# Side-chain edits in a minibinder for a BRCT domain-containing protein

The target is a BRCT domain-containing protein from Bacillota, possibly a single domain of it, with the sequence: MLLDNELKIDVASDATKIVMKRIIGARSISELRSYLKSIGLEELTPEIDNFQPNGDIYVLGDLSIKDNIVYQIFKDLSIDVNRVKIVKGYNEFKTYNFNRFQYDTSVRLIFAGPIPHSTKDKGEYSSVIARMEREEGFPKIVRLGTEGSLKITKTNLKDAIIKEIESNYLDTN

The starting minibinder has 63 residues: SKLQKKLDKAFAKFLAENEEIIKQAREADKAGDEKRKKKLMEKHAKHLKNMIEVLVDILIQMH

Computed backbone of the complex, before any changes:
């Protein structure tokens, strides 16, 4: 079926309004880039690290160590503890929307530990982490522990933070 | 919000300019002037790309 000339003009008019509203409504540079890529225009937004260097650092998972120890590890490595956000516990994970991280350039890094198996609505935690690692718009994800056995310990958290400082992904104070 | 006002103004201006190009394309189509219609649709595509570049530049400055 050939495109009708009148249809082409009408579509161009309507599409222009929709596209421009989506562009001005973007909530972050990552969202803008993702939208432009989805319509074949990523060349208009250069590739950049969109995540704020001083952005929040999330520690997700069931902790084997107390919160104050987590904060102290970051403090000992000269990272502002006000950036550190701990997400743990069954009730938090039960209703947690991990999609909130997508296109949120205020989040610099996510350390991923184990999530409680009793979280009903998520289903597959490993599939959520893998999705965040693969999909555009998510900040850097660092798994804590071994393949197939995530765990948050003093040693593995400390070593992971040091690795990110050494690679210049995290800046110290 | 100064940049938000600039964004809103640029958006309104670009929509008005686009409507004029589309109006002329419809007139050319009704008149059977296929050559002029094709030129206007090409002009529309270039205008849209330029408008997106301007809006993206403003959005980058806001962040």
């Amino acid at each position: 079926m050939l495109l009708d000339n009148e249809l082409k003009i009408d579509v161009a008019s309507d599409a222009t309004k929709i596209v421009m509203k989506r562009i001005i409504g973007a909530r972050s540079i990552s969202e803008l880039r993702s939208y432009l890529k989805s319509i074949g225009l990523e060349e208009l937004t250069p590739e950049i690290d969109n995540f704020q260097p001083n952005g929040d650092i999330y520690v997700l998972g069931d902790l084997s160590i107390k919160d104050n120890i987590v904060y102290q590890i970051f403090k000992d490595l000269s990272i502002d503890v006000n950036r550190v956000k701990i997400v743990k516990g069954y009730n938090e994970f039960k209703t947690y929307n991990f999609n909130r991280f997508q296109y949120d350039t205020s989040v610099r890094l996510i350390f991923a530990g184990p999530i409680p198996h009793s979280t009903k609505d998520k289903g597959e935690y490993s599939s959520v982490i893998a999705r965040m690692e693969r999909e555009e718009g998510f900040p850097k994800i660092v798994r804590l522990g071994t393949e197939g056995s995530l765990k948050i310990t003093k040693t593995n958290l400390k070593d992971a933070i040091i690795k990110e400082i050494e690679s210049n992904y995290l800046d110290t104070n | 919000s100064k940049l938000q006002k600039k964004l809103d103004k640029a958006f309104a201006k670009f929509l008005a300019e686009n409507e004029e190009i589309i109006k002329q394309a419809r007139e050319a189509d009704k008149a059977g002037d296929e050559k002029r219609k094709k030129k206007l649709m090409e002009k529309h595509a270039k205008h849209l790309k330029n408008m997106i570049e301007v809006l993206v530049d403003i959005l980058i400055q806001m962040h």

The site on the target is mostly helical. At one end, target residues I9 and A12 lie among the polar N5, D10, S13 and T16. Further along, the target presents a hydrophobic surface made of V19, M20, I23, I24, I29, L32, L36, L41 and L44. The binder lays two helices across this site.

All structures and binding outcomes here are computer predictions, with no measurement behind them. Each variant is made from the best design so far, called the parent, and compared with it.

## L55→M

Binder residue L55, in helix 2, rests against target M20 and I24. With L55→M applied, predicted binding is maintained.

The methionine keeps M20 and loses I24, while binder V56 reaches target P46. A flexible hydrophobic side chain of similar size seems an even trade, and the parent keeps L55.

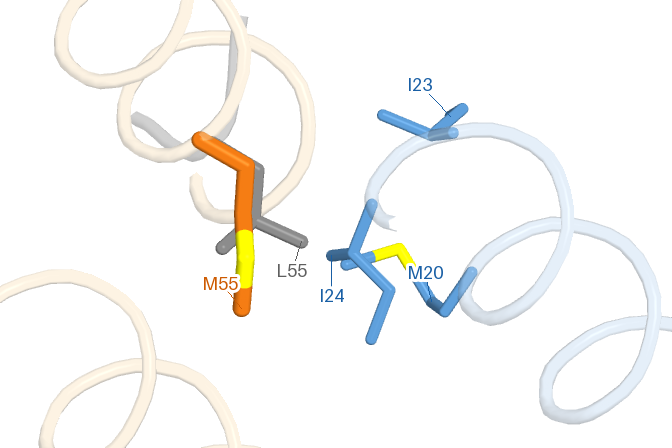
L55→M beside target M20, I23 and I24, with the old side chain in gray, the new one in orange and target residues in blue. Throughout, dashed lines are the polar contacts of just the one model drawn; only those that persist from model to model count as bonds in the text.

## K37→L

In binder helix 2, K37 lies against target N5 and I9 and hydrogen-bonds to N5. The K37→L variant, modelled in complex with the target, appears to be a stronger binder.

Leucine touches both residues without the hydrogen bond. Elsewhere, binder L15 meets target M20 as binder F14 and L48 leave it, and binder I52 gains target V19. Leucine suits a helix and offers I9 a compact nonpolar partner, but the benefit could also come from these wider shifts. The edit is carried forward.

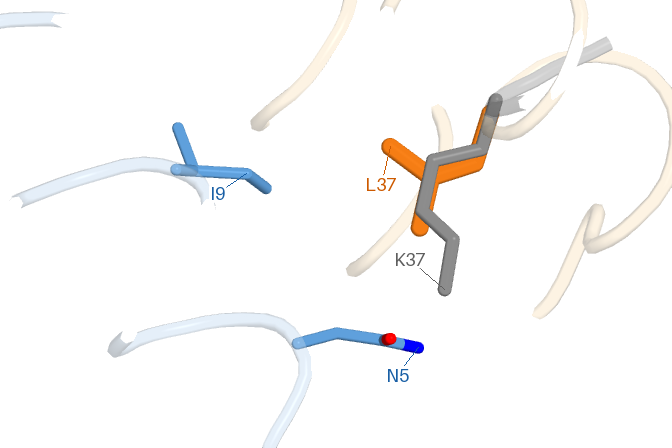
K37→L with target N5 and I9.

## H63→Q

H63, in the loop that ends the binder, touches target I29. Under H63→Q, computed binding is essentially unaffected.

Glutamine also touches I29, and binder F14 picks up target T16 and M20. The terminal contact apparently does not require a ring. H63 stays.

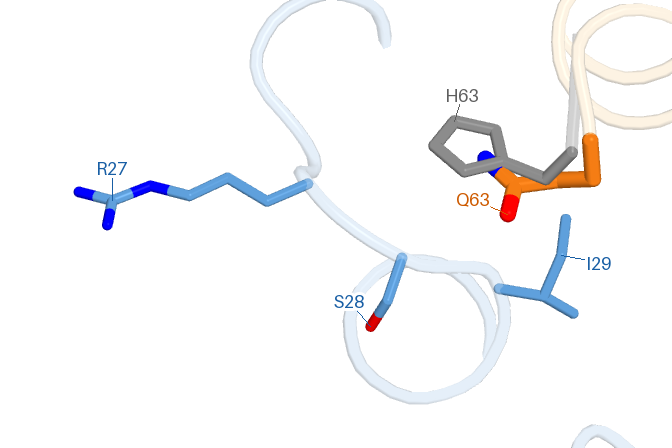
H63→Q near target R27, S28 and I29.

## F11→E

F11, in binder helix 1, sits against target M20 and I24. The predicted effect of F11→E on binding, judged against the parent, is an improvement.

Glutamate touches the same residues, presumably through its methylene groups, so the local contacts do not explain the gain. Further off, binder N18 forms a hydrogen bond to target T16, binder I22 reaches target A12, and binder M41 reaches target K8. The smaller side chain may let the helices settle differently. The parent now carries K37→L and F11→E.

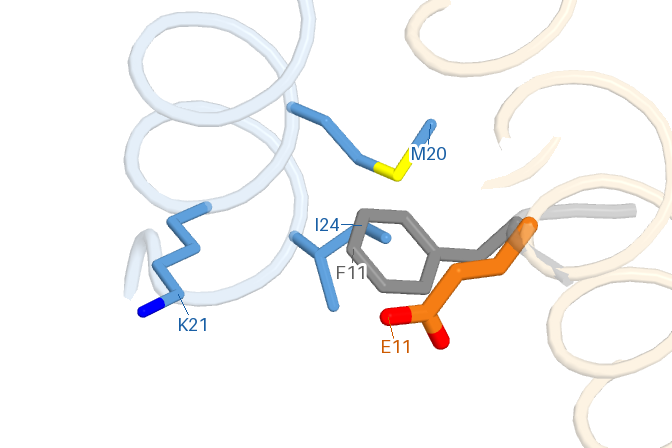
F11→E with target M20, K21 and I24.

## H44→F

H44, in binder helix 2, rests on target A12 and hydrogen-bonds to both the A12 backbone and target T16. With H44→F applied, binding is expected to be reduced.

Phenylalanine touches A12 and T16, but its ring cannot replace the hydrogen bonds. Binder N18 also loses its bond to T16, and binder E11 leaves target M20. Nonpolar contact seems a poor substitute for this polar network, and the parent keeps H44.

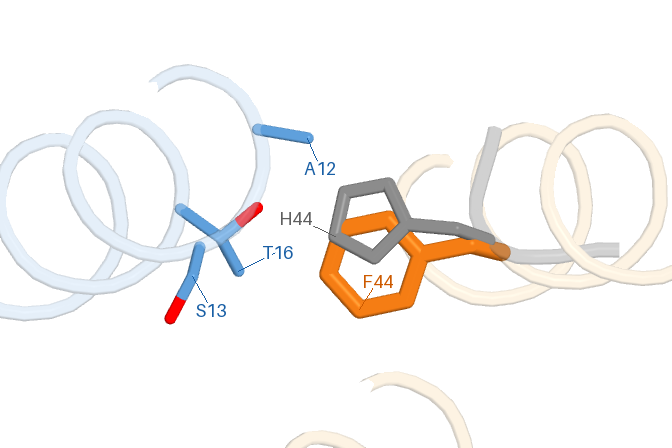
H44→F beside target A12, S13 and T16.

## M51→W

M51, in binder helix 2, lies across target T16, V19 and M20. Modelled with the target, the M51→W variant seems to be a weaker binder.

Tryptophan only grazes M20. Binder F14 and L48 take over from binder E11 and L15 against that residue, and the bond from binder N18 to target T16 disappears. The rigid indole probably cannot fit where the slender methionine does. The edit is dropped.

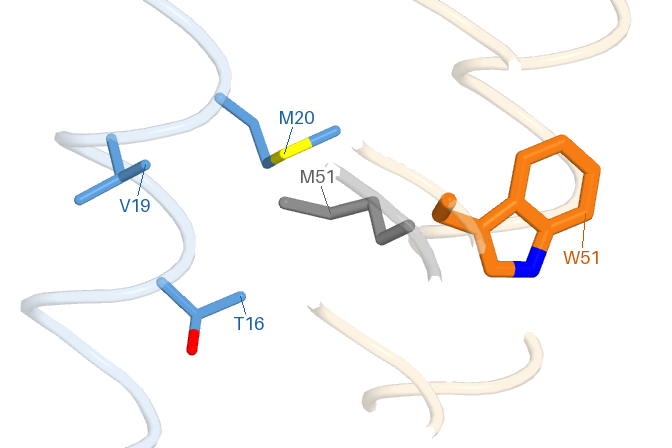
M51→W with target T16, V19 and M20.

## H44→M

This edit replaces binder H44, the hydrogen-bond partner of target A12 and T16, with a flexible side chain. Under H44→M, predicted binding is worse.

Methionine makes only marginal contact with A12 and forms neither bond. Target T16 also loses its bond to binder N18 and its contact with binder M51. A new salt bridge from binder E19 to target K17 evidently does not compensate. As with phenylalanine, the missing polar group is the likely cause, and H44 remains.

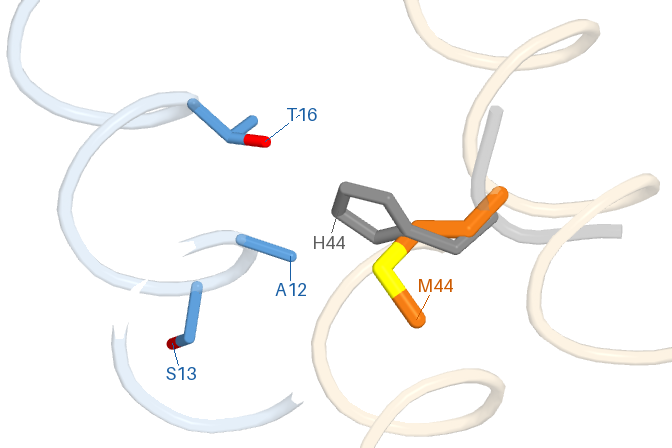
H44→M near target A12, S13 and T16.

## V56→Y

V56, in binder helix 2, nestles among target I23, L32, L36 and L44. Relative to the parent, the computed effect of V56→Y is a reduction in binding.

Tyrosine keeps L32 and reaches target T45 but gives up the rest of the cluster. Binder I52 shifts from target L41 to L36 and L44. A small branched side chain seems to fill this hydrophobic hollow better than a long aromatic one, and V56 is retained.

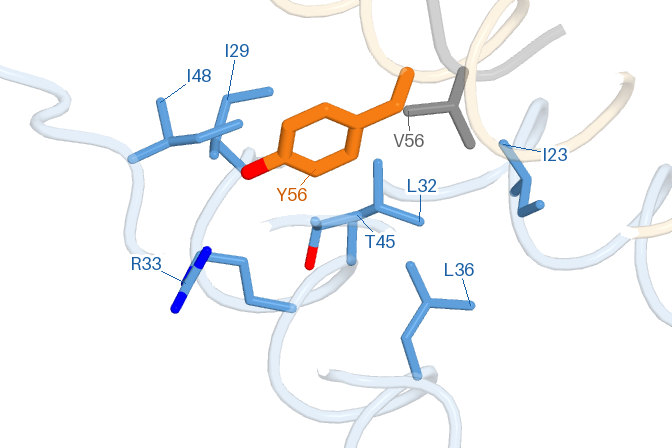
V56→Y among target residues including I23, L32, L36 and T45.

## L48→H

L48, in binder helix 2, touches target T16. With L48→H applied, modelled binding stays about the same.

Histidine keeps that contact, hydrogen-bonds to T16 and reaches target V19. However, binder M51 loses V19 and binder M41 loses target K8. The gains and losses plausibly cancel, and the parent is unchanged.

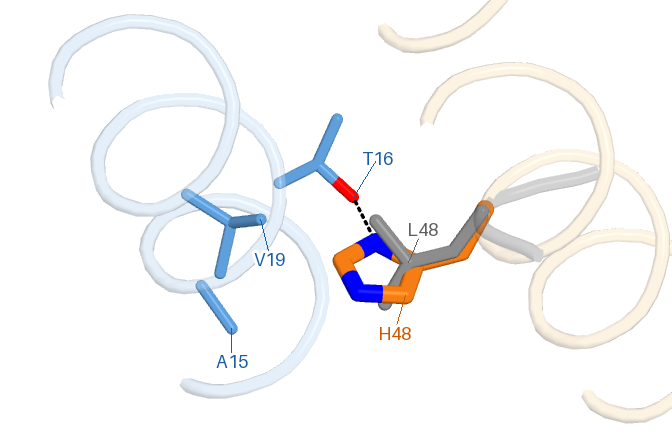
L48→H with target A15, T16 and V19.

## K49→M

K49, in binder helix 2, has no lasting contact with the target in the parent. The K49→M variant is predicted to be a stronger binder.

Methionine settles against target L41, with no other change in contacts. Exchanging a charged tip for a nonpolar chain of similar reach probably extends the interface over the edge of the hydrophobic surface. K49→M joins K37→L and F11→E in the parent.

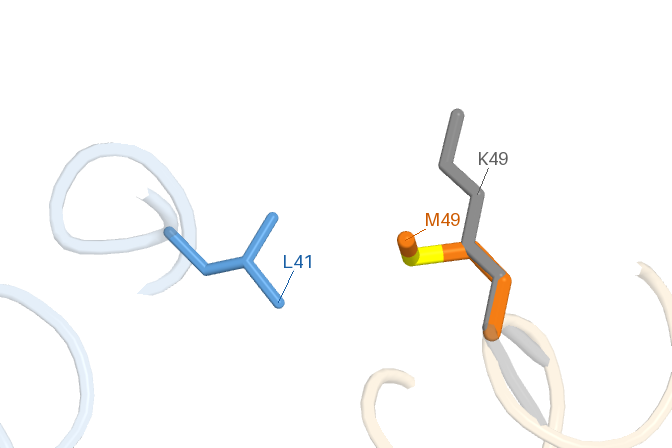
K49→M beside target L41.

## V56→Y with M49 present

In the new parent, binder V56 still contacts target I23, L32, L36 and L44. Under V56→Y, binding is computed to be worse.

Here tyrosine touches target L32, L36, T45, P46 and I48 and hydrogen-bonds to the P46 backbone. In both tyrosine variants, however, position 56 loses target I23 and L44, and binder I52 loses target L41. This suggests that a snug fit in the hollow matters more than a longer list of neighbours. Valine stays.

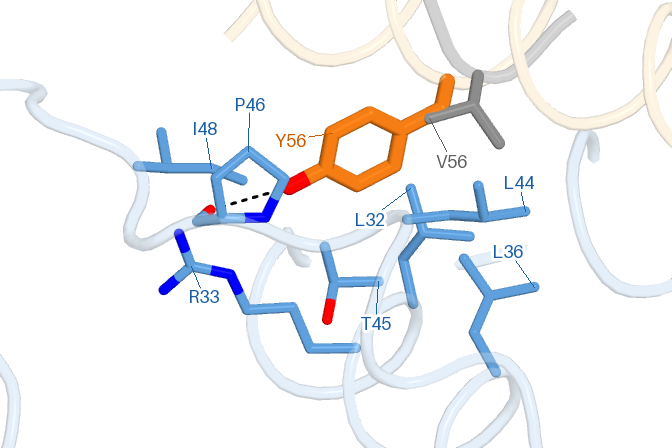
V56→Y among target residues including L32, L36, T45, P46 and I48.

## E34→M

E34, early in binder helix 2, hydrogen-bonds to target N5. The predicted effect of E34→M on binding, judged against the parent, is neutral.

Methionine loses the bond and merely brushes N5. A hydrogen bond at the rim may be worth little because water can replace it. The edit is not carried forward.

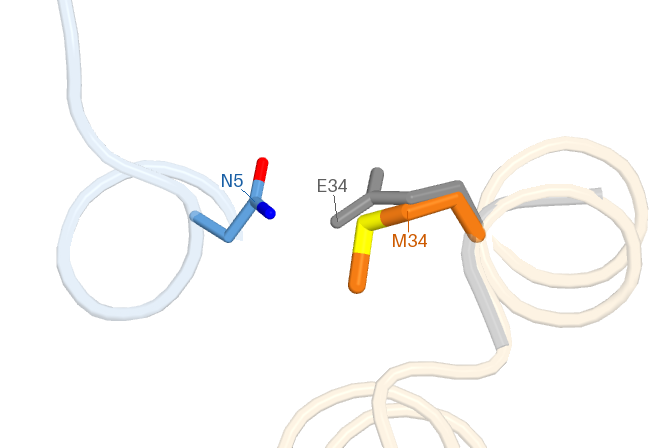
E34→M next to target N5.

## M51→Q

Binder M51 spans target T16, V19 and M20, and glutamine offers similar length with a polar end. With M51→Q applied, predicted binding is reduced.

Glutamine retains only a faint contact with M20. Binder N18 separates from target T16, and binder F14 replaces binder E11 against M20. Together with the tryptophan variant, this implies that position 51 needs both a slim shape and a hydrophobic surface. The parent keeps M51.

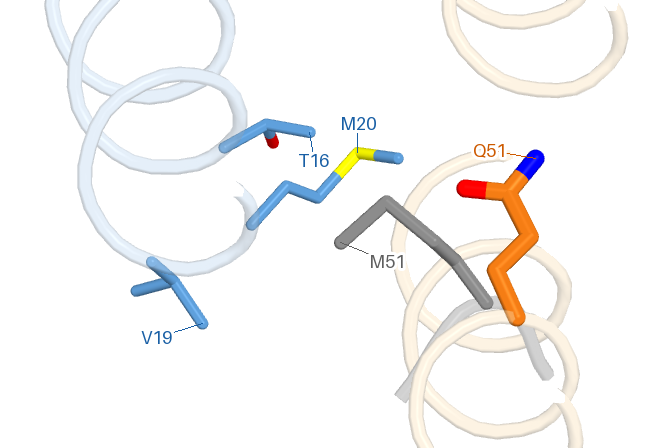
M51→Q beside target T16, V19 and M20.

## I60→E

I60, near the end of binder helix 2, lies against target I29 and T45. In the modelled complex, the I60→E variant appears to bind more weakly.

Glutamate holds I29 but loses T45, and binder V56 loses target L44. A carboxylate is probably costly to shield from water beside this hydrophobic patch, and it may disturb the neighbouring packing. The edit is set aside.

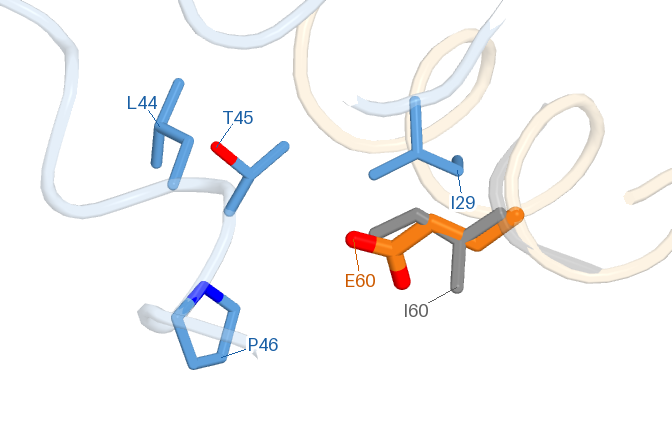
I60→E with target I29, L44, T45 and P46.

## L37→R

Binder L37, introduced earlier, touches target N5 and I9. Under L37→R, binding is expected to be about the same.

Arginine touches only N5, and binder M41 loses target K8. Because arginine is tolerated, neither removal of a positive charge nor contact with I9 readily accounts for leucine's advantage over lysine. The contacts leave that difference unexplained, and L37 stays.

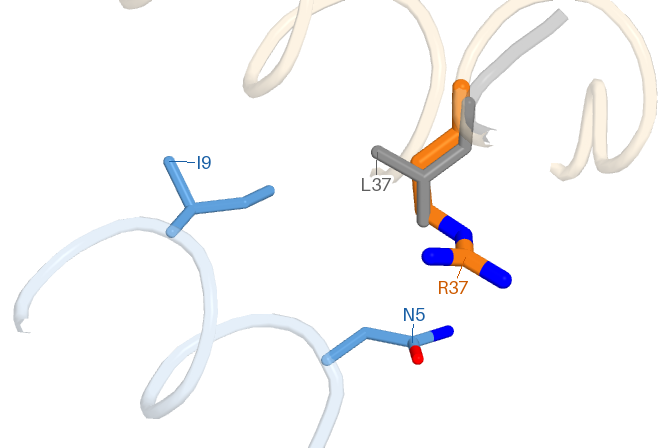
L37→R near target N5 and I9.

## H44→F with M49 present

In the parent carrying M49, binder H44 still hydrogen-bonds to target T16 and the backbone of target A12. The computed effect of H44→F on this parent is a reduction in binding.

The ring again touches A12 and T16 without hydrogen bonds, and binder N18 again leaves T16. Binder I22 also loses A12, while binder E11 gains a salt bridge to target K21. The same outcome in two backgrounds supports a role for the polar network, and the edit is dropped.

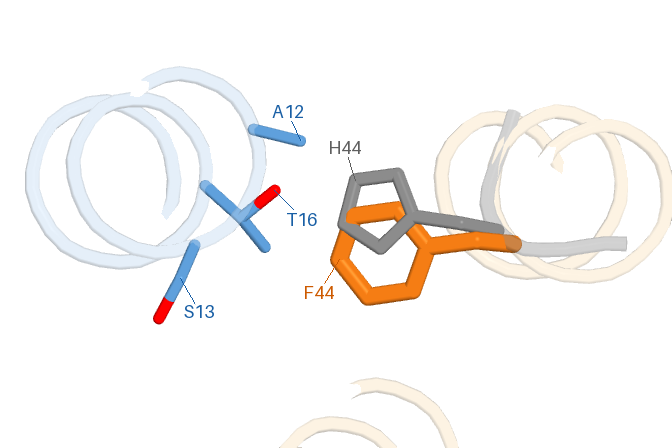
H44→F with target A12, S13 and T16.

## H44→K

Here lysine replaces binder H44, which rests on target A12 and bonds to its backbone and to target T16. With H44→K applied, predicted binding is maintained.

Lysine loses the backbone bond but still touches A12 and hydrogen-bonds to T16, and binder N18 keeps its own bond. Hydrogen bonding around T16 therefore seems to be what separates histidine and lysine from phenylalanine and methionine. The parent keeps H44.

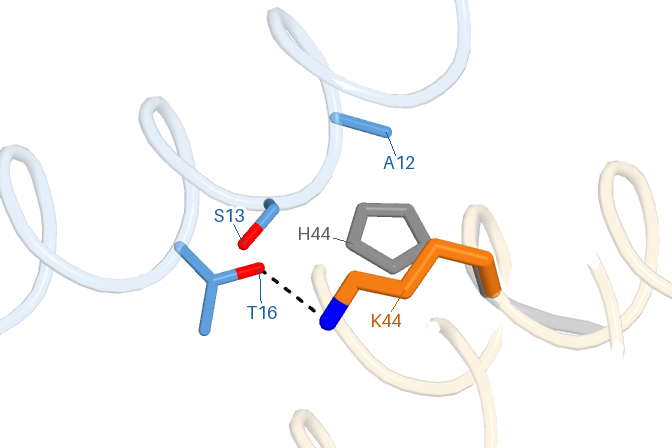
H44→K beside target A12, S13 and T16.

## F11→E, K37→L and K49→M together

The best design of the series carries these three edits. Its interface is modelled with confidence, and its predicted binding is far better than that of the starting design.

Its sequence is: SKLQKKLDKAEAKFLAENEEIIKQAREADKAGDEKRLKKLMEKHAKHLMNMIEVLVDILIQMH

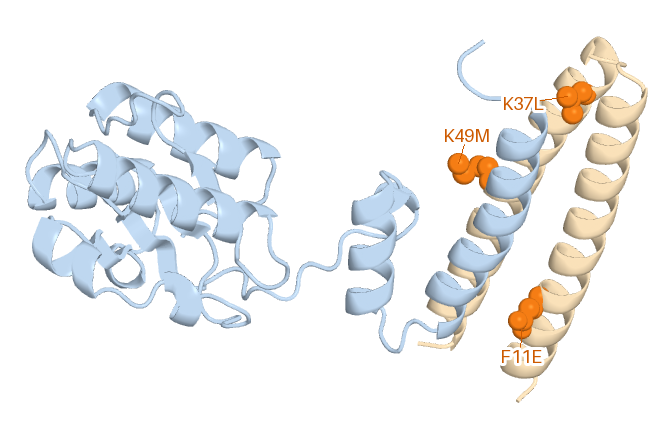
The whole final complex, with the target in pale blue, the binder in pale orange and the side chains of binder E11, L37 and M49 as orange spheres.

## What this target wants from a binder

The predictions favor aliphatic side chains and methionines along binder helix 2, facing the target's hydrophobic surface. Binder position 51 suits a slender methionine across target T16, V19 and M20, and position 56 a compact valine among target I23, L32, L36 and L44. Binder M49 and I60 extend this face to target L41 and I29, respectively. Binder I52, L55 and L59 complete it, with methionine tolerated at 55.

Around target T16, the predictions favor hydrogen bonds from binder N18 and from histidine or lysine at binder position 44. They prefer glutamate to phenylalanine at binder position 11 and leucine to lysine at 37, for less certain reasons, and arginine serves about as well as leucine at 37. Binder positions 34, 48 and 63 each tolerate the one alternative tried.

The binder edits predicted to weaken binding, and so the ones to avoid, are a nonpolar residue at 44, a bulky or polar one at 51, a large aromatic at 56 and a negative charge at 60.